Q: The target is a ribosomal L7Ae/L30e/S12e/Gadd45 family protein from Bacillota: MKDKVLNYLGLAARGRLLVSGYNTCVFMIDKRKVRLLVIAEDLSENSIKKITGIAERKNVPYRIYGSMRELSHMTGKTDSGIFGVTDENLAKVISEKIDHRES

The starting nanobody, numbered sequentially, is: QVQLQESGGGLVQPGGSLRLSCAASGSISSNYIMGWYRQTPGNQRELVATIFSSGFKRYADSLKGRFTISRENAENTVYLQMNSLKPEDTAIYYCKYKVSYSPGSPGAYWGQGTQVTVSS

Here is the predicted structure of the unmutated complex.
């Protein structure tokens, strides 16, 4: 297992610090509980446009990272390419790992 | 800051080929999406092709099989190979570089555009 980002997302999921799915993430963004969105690279263009537009309007950081298959496997969340990290510290660590991956 | 330098546009006959290049320089993230969009007068920019730093590629459905996006791993340069060009491909082609979004930072950078004209 060489991908630390996926490992941290799995940790967030097991700790109940991760929400998944478009509707759930939008709901939690409105409640100001999402510290970072992680969005699968292979979502449809329309889906990416919709969720990133919402995130930008609400000033929620996001990263587009990984495939739906990889993210679903590591987090145990099926049927989703959109994930919300609700813990500030994990969000910061995940963001940093994504931003400096494979340096 | 990121600077994008596009090249390779021009005039070509129908059925011809062009190769567009976009070199990104500056503070380049290890997690990025680069790609090409095109625009005709009076219309919004439309996706042509994108490539992620992971190597994942996406194409507009109508262009698959004729256009190929690729990159040079060491140079932060993406290429768009356009084959079997048609008059309807005439447009300004823009390179786009998108990074992770954080409030207070630009989410995307656009090149100045390069004209592609396909005319008999």

A: All structures and outcomes here are computed predictions, untested by experiment.

Q: What comes of editing the binder's CDR1, S to Y at position 30 and N to W at position 31?

A: S30 hydrogen-bonds to the backbone of target D99 and R101, and N31 rests against target I98. The mutant is predicted to destabilize the complex. It has no reliable pose, perhaps because the rings are too bulky here.

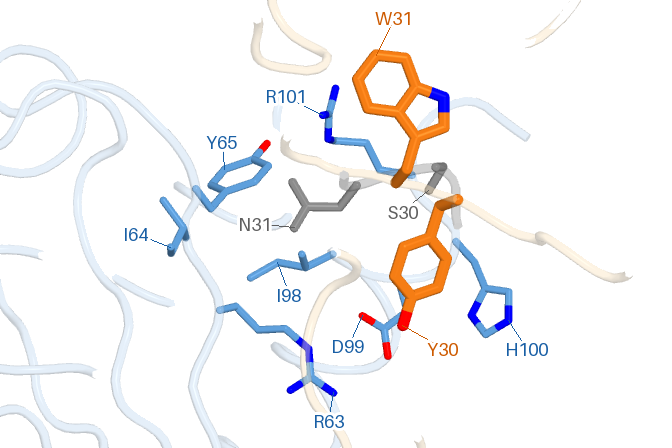
Edits S30Y and N31W are overlaid near target I98, D99 and R101, with old side chains gray, new ones orange and target residues blue. Throughout, dashed lines are the polar contacts of just the one model drawn; only those that persist from model to model count as bonds in the text.

Q: What about N to K at position 31 with F to Q at position 52?

A: N31 touches target I98, while F52 in CDR2 lies against target E41 and I64. The pair is expected to hurt badly. Its placement is uncertain, and neither edit can be blamed alone.

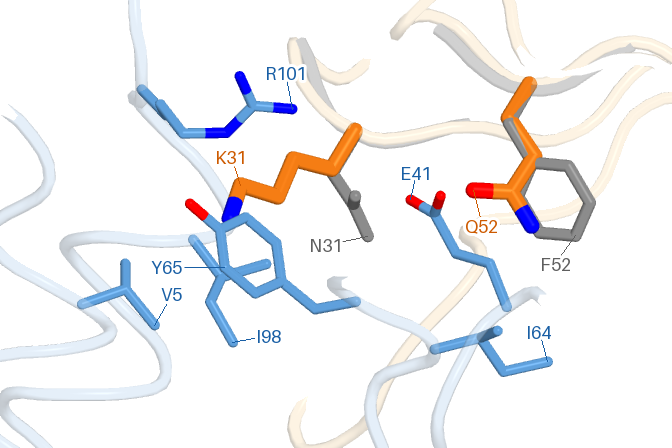
N31K and F52Q are overlaid near target E41, I64 and I98.

Q: And S to Y at position 53 with Y to F at position 101?

A: S53 has no steady contact. Y101 in CDR3 touches target E56 and V60 through Y62, and its backbone bonds to Y62 and R63. The edits are predicted to be harmless but bring no gain, so the starting design remains the incumbent. Y53 reaches target R101, and F101 keeps the tyrosine's contacts, suggesting the hydroxyl is dispensable.

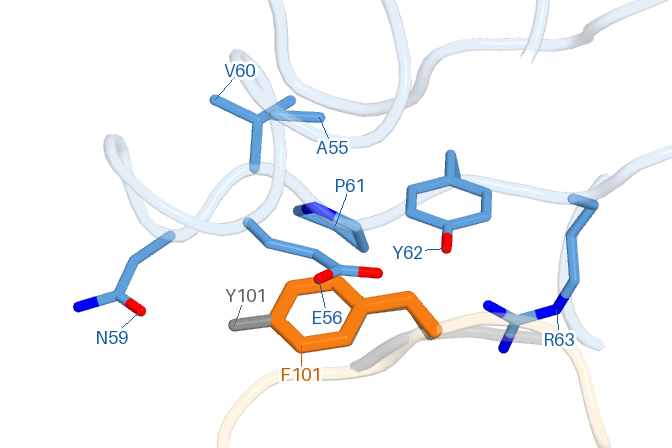
Y101F appears beside target E56, P61 and Y62.

Q: How about F to R at position 52 and Y to R at position 101?

A: These remove the rings lying on target E41 and I64 and around target Y62. The mutant is predicted to stabilize the complex and becomes the incumbent. R52 keeps both partners, while binder R101 forms a salt bridge with target D99 despite sitting against the positive R63. The pose shifts, and binder S102 takes over backbone pairing with target Y62. The bridge may contribute, though neither edit is isolated.

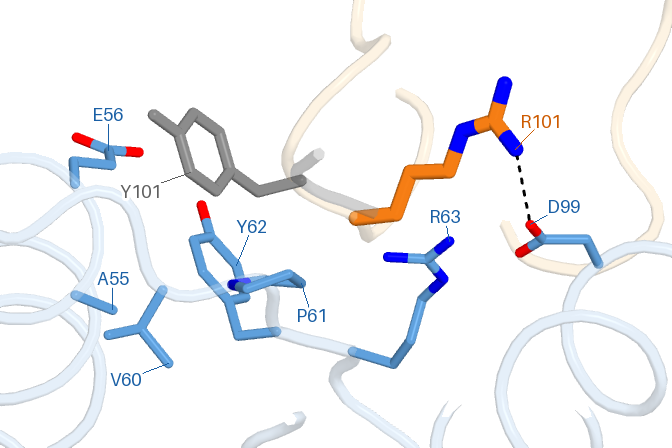
Y101R is shown with target Y62, R63 and D99.

Q: Next, S to R at position 53 and S to A at position 100?

A: S53 now grazes target S103, and S100 touches target I64 and pairs with its backbone. This is expected to reduce affinity. No dependable pose emerges to explain why.

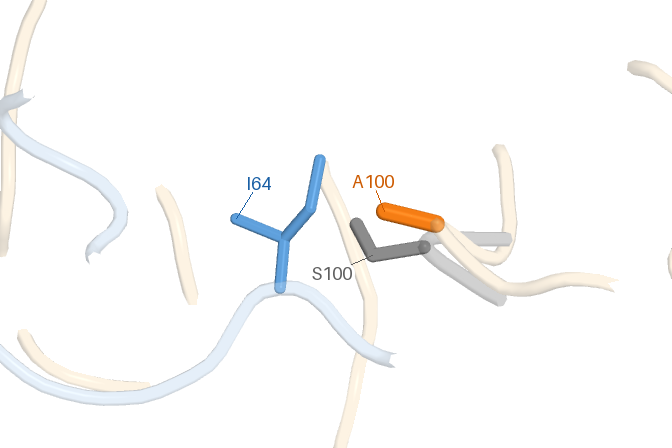
S100A appears next to target I64.

Q: What does S to N at position 54 do?

A: S54 hydrogen-bonds to target E41. The edit is predicted to be very harmful. The pose is unresolved, but the larger amide may not fit where the hydroxyl does.

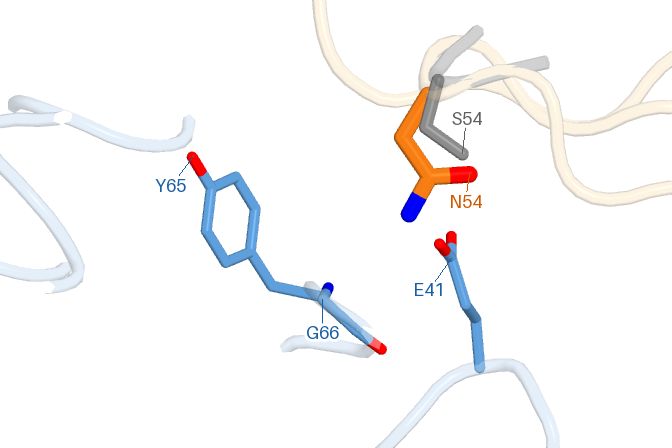
S54N is overlaid near target E41, Y65 and G66.

Q: And S to D at position 54?

A: The same bond to target E41 is at stake. Aspartate is expected to hurt, again leaving no reliable pose. Charge repulsion is plausible, but neutral asparagine also loses, so size may be the shared problem.

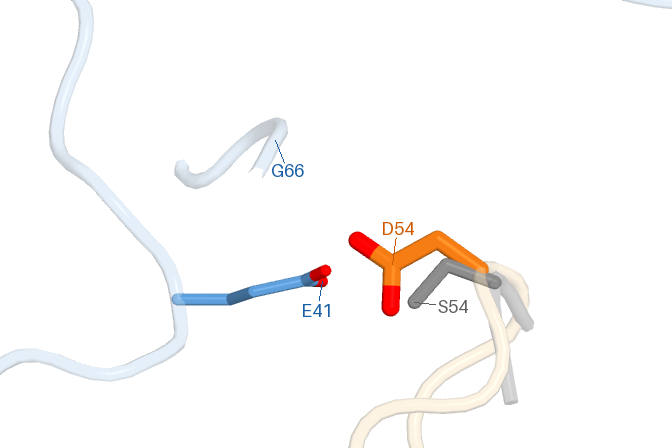
S54D is overlaid near target E41 and G66.

Q: What about R to M at position 52?

A: R52 lies against target E41 and I64. Methionine is predicted to destabilize the complex greatly. Its placement is uncertain, but a flexible, uncharged chain seems a poor substitute beside that glutamate.

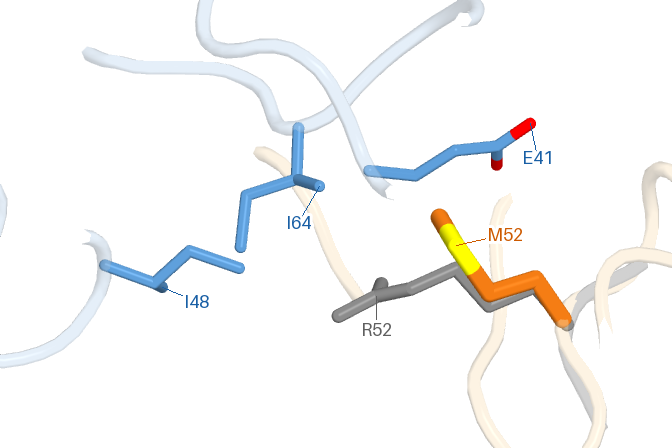
R52M is overlaid near target E41, I48 and I64.

Q: How does S to Q at position 100 fare?

A: S100 meets target I64 through packing and a backbone hydrogen bond. This edit is expected to enhance affinity greatly, and it joins the incumbent. Q100 touches target I64 without that bond, and binder R58 gains contact with target E45. The longer side chain may fill the space better.

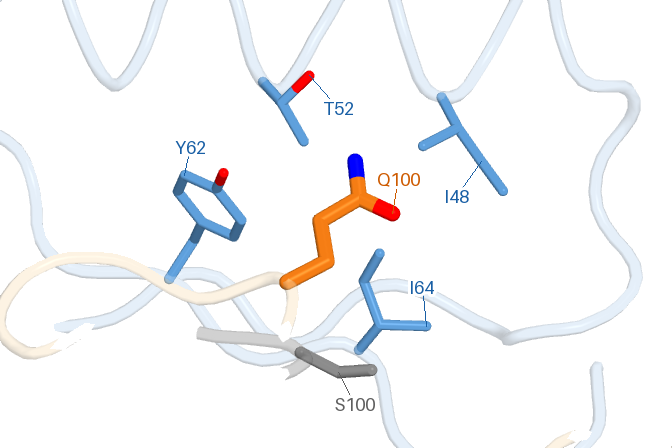
S100Q is shown among target I48, T52, Y62 and I64.

Q: Then R to G at position 52 with S to T at position 102?

A: R52 leans on target E41, while S102 touches target Y62 and bonds through its backbone to Y62 and R63. Together the edits are predicted to be very harmful. No pose is trustworthy, though glycine presumably leaves a gap.

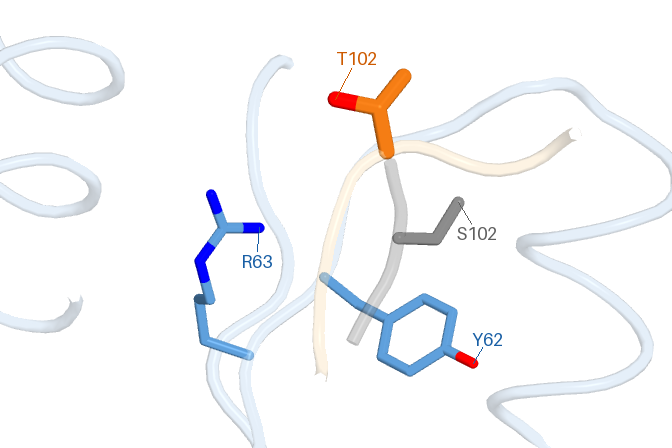
S102T appears with target Y62 and R63.

Q: And S to T at position 102 alone?

A: Only the serine against target Y62 and R63 changes. Even this is expected to hurt severely. The pose is unsettled; threonine's extra methyl may crowd the backbone pairing.

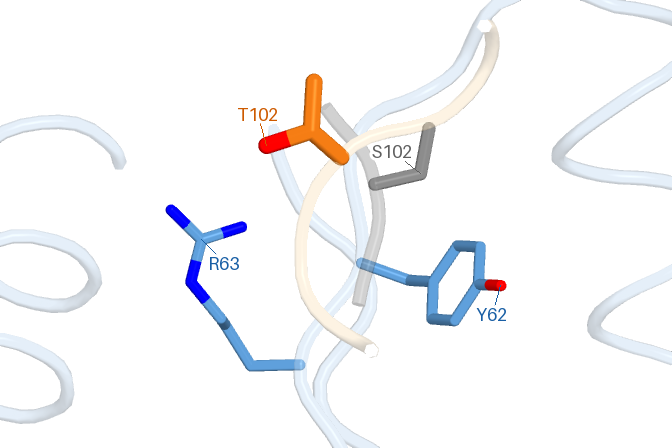
S102T is shown beside target Y62 and R63.

Q: What about R to Y at position 101 with S to F at position 102?

A: Binder R101 bridges to target D99, and S102 pairs with target Y62. The mutant is expected to reduce affinity sharply. Both rings merely brush the target, and binder N31 loses a hydrogen bond to the backbone of target I64, suggesting that the disruption spreads beyond CDR3.

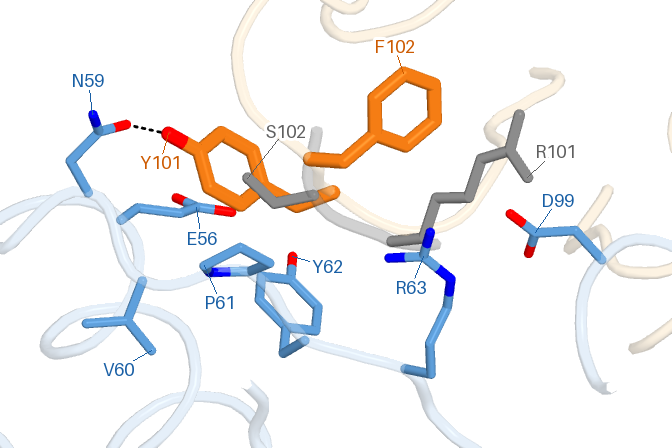
R101Y and S102F appear near target P61, Y62, R63 and D99.

Q: How about S to N at position 29 and S to D at position 105?

A: Neither serine touches the target steadily. The pair is predicted to be helpful, and both edits enter the incumbent. N29 rests on target D99, while D105 has no steady partner. Binder S30 gains bonds to the backbone of target I98 and D99, and R52 gains a salt bridge with target E41. CDR1 may be better seated, though D105 could contribute indirectly.

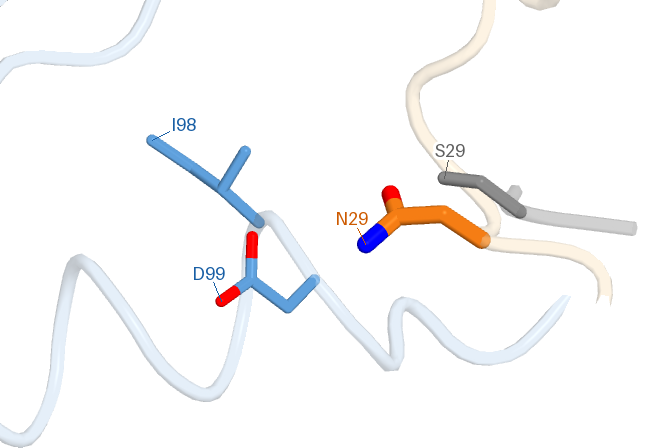
S29N is shown with target I98 and D99.

Q: What happens with R to H at position 52?

A: Besides bridging to target E41, R52 touches target I64 and bonds to its backbone. Histidine is predicted to destabilize the complex severely. It yields no dependable pose, and is probably too short and too weakly charged to do both jobs.

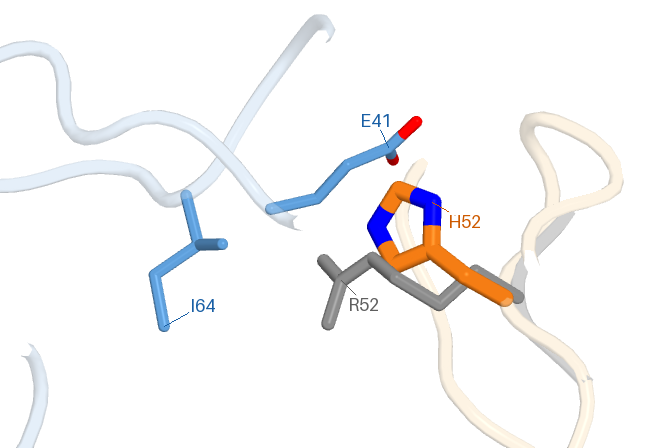
R52H is overlaid near target E41 and I64.

Q: And two reversions, N to S at position 29 and R to Y at position 101?

A: Both current residues contact target D99. Reverting them is expected to hurt greatly. Y101 regains its original contacts around target Y62, but S29 has no steady partner, and binder S30 and N31 lose bonds to the target's backbone. The old CDR3 arrangement may conflict with the new seating of CDR1.

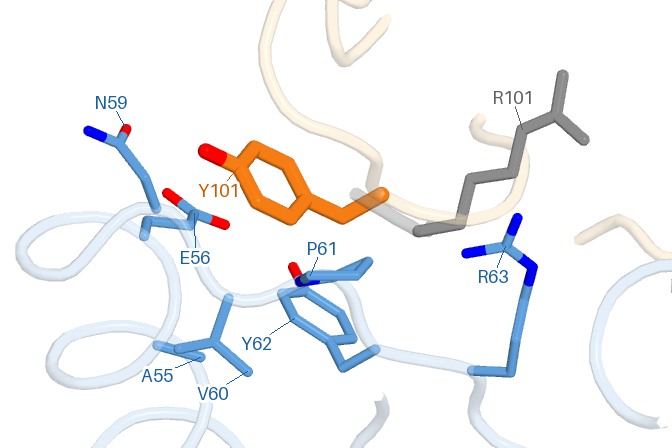
R101Y appears beside target E56, P61, Y62 and R63.

Q: What of S to M at position 102?

A: S102 holds target Y62 and R63 through its backbone. The edit is expected to reduce affinity. M102 lies against target N59 and P61 instead, and binder P103 loses its contact with P61. A larger side chain apparently pushes the loop out of register.

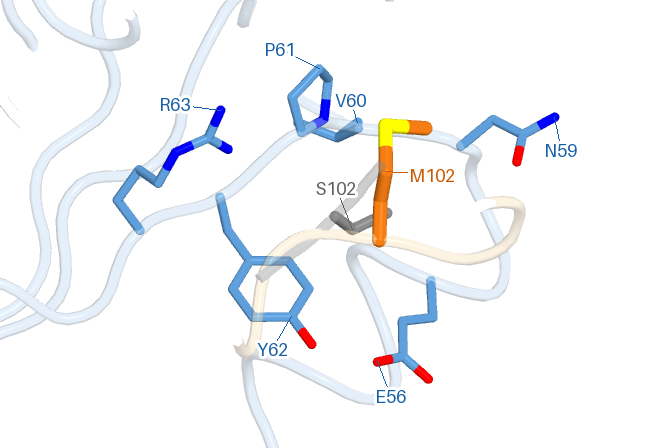
S102M is shown near target N59, P61 and Y62.

Q: And R to K at position 101 with P to G at position 103?

A: Binder R101 contacts target R63 and D99, and P103 rests on target P61. This mutant is predicted to be harmful. K101 keeps the salt bridge, but G103 has no steady contact, and binder R52 loses its bridge to target E41 and its bond to I64. Glycine may loosen the loop, though lysine could share the blame.

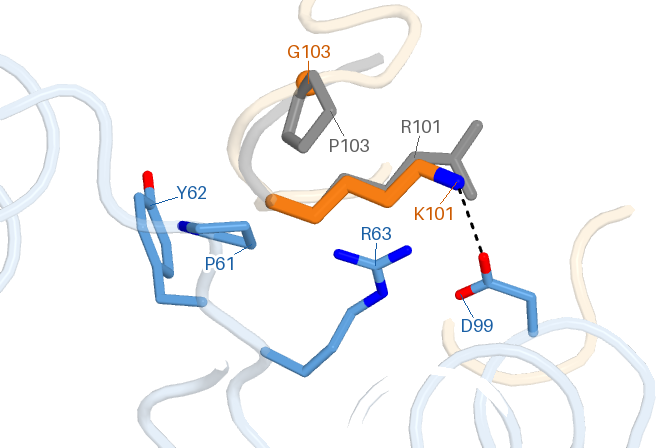
R101K and P103G appear with target P61, R63 and D99.

Q: Which design comes out best overall?

A: The incumbent, carrying N29, R52, Q100, R101 and D105. Together these edits are expected to enhance affinity greatly over the start, and the interface is modelled with confidence. Its sequence is: QVQLQESGGGLVQPGGSLRLSCAASGSINSNYIMGWYRQTPGNQRELVATIRSSGFKRYADSLKGRFTISRENAENTVYLQMNSLKPEDTAIYYCKYKVQRSPGDPGAYWGQGTQVTVSS

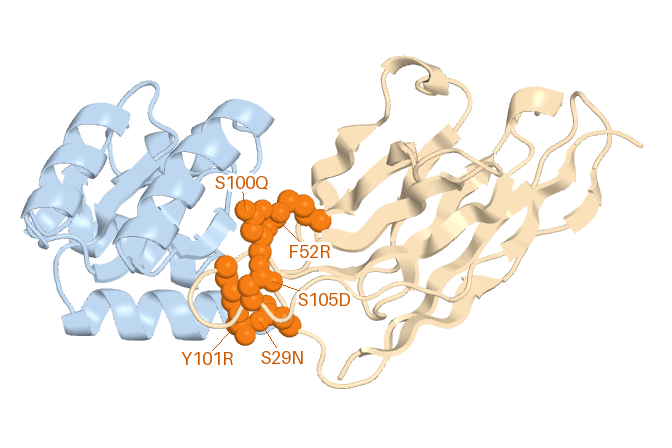
The whole final complex shows the target in pale blue and the binder in pale orange, with changed side chains as orange spheres.

Q: What does this target want from a binder?

A: The predictions favor arginines at binder positions 52 and 101, facing target E41 and D99, and glutamine at 100 against target Y62 and I64. They favor small serines at 54, bonding to target E41, and at 102, where the backbone pairs with target Y62. Binder N29, S30 and N31 hold the stretch around target I98 and D99, F56 and R58 cover target E41 to L43 and E45, and P103 rests on target P61.

They argue against larger residues at binder positions 54 and 102, and against methionine or histidine at 52. Bulky rings at 30 and 31, a return to tyrosine at 101 and glycine at 103 also look unfavorable, although that evidence comes only from paired edits.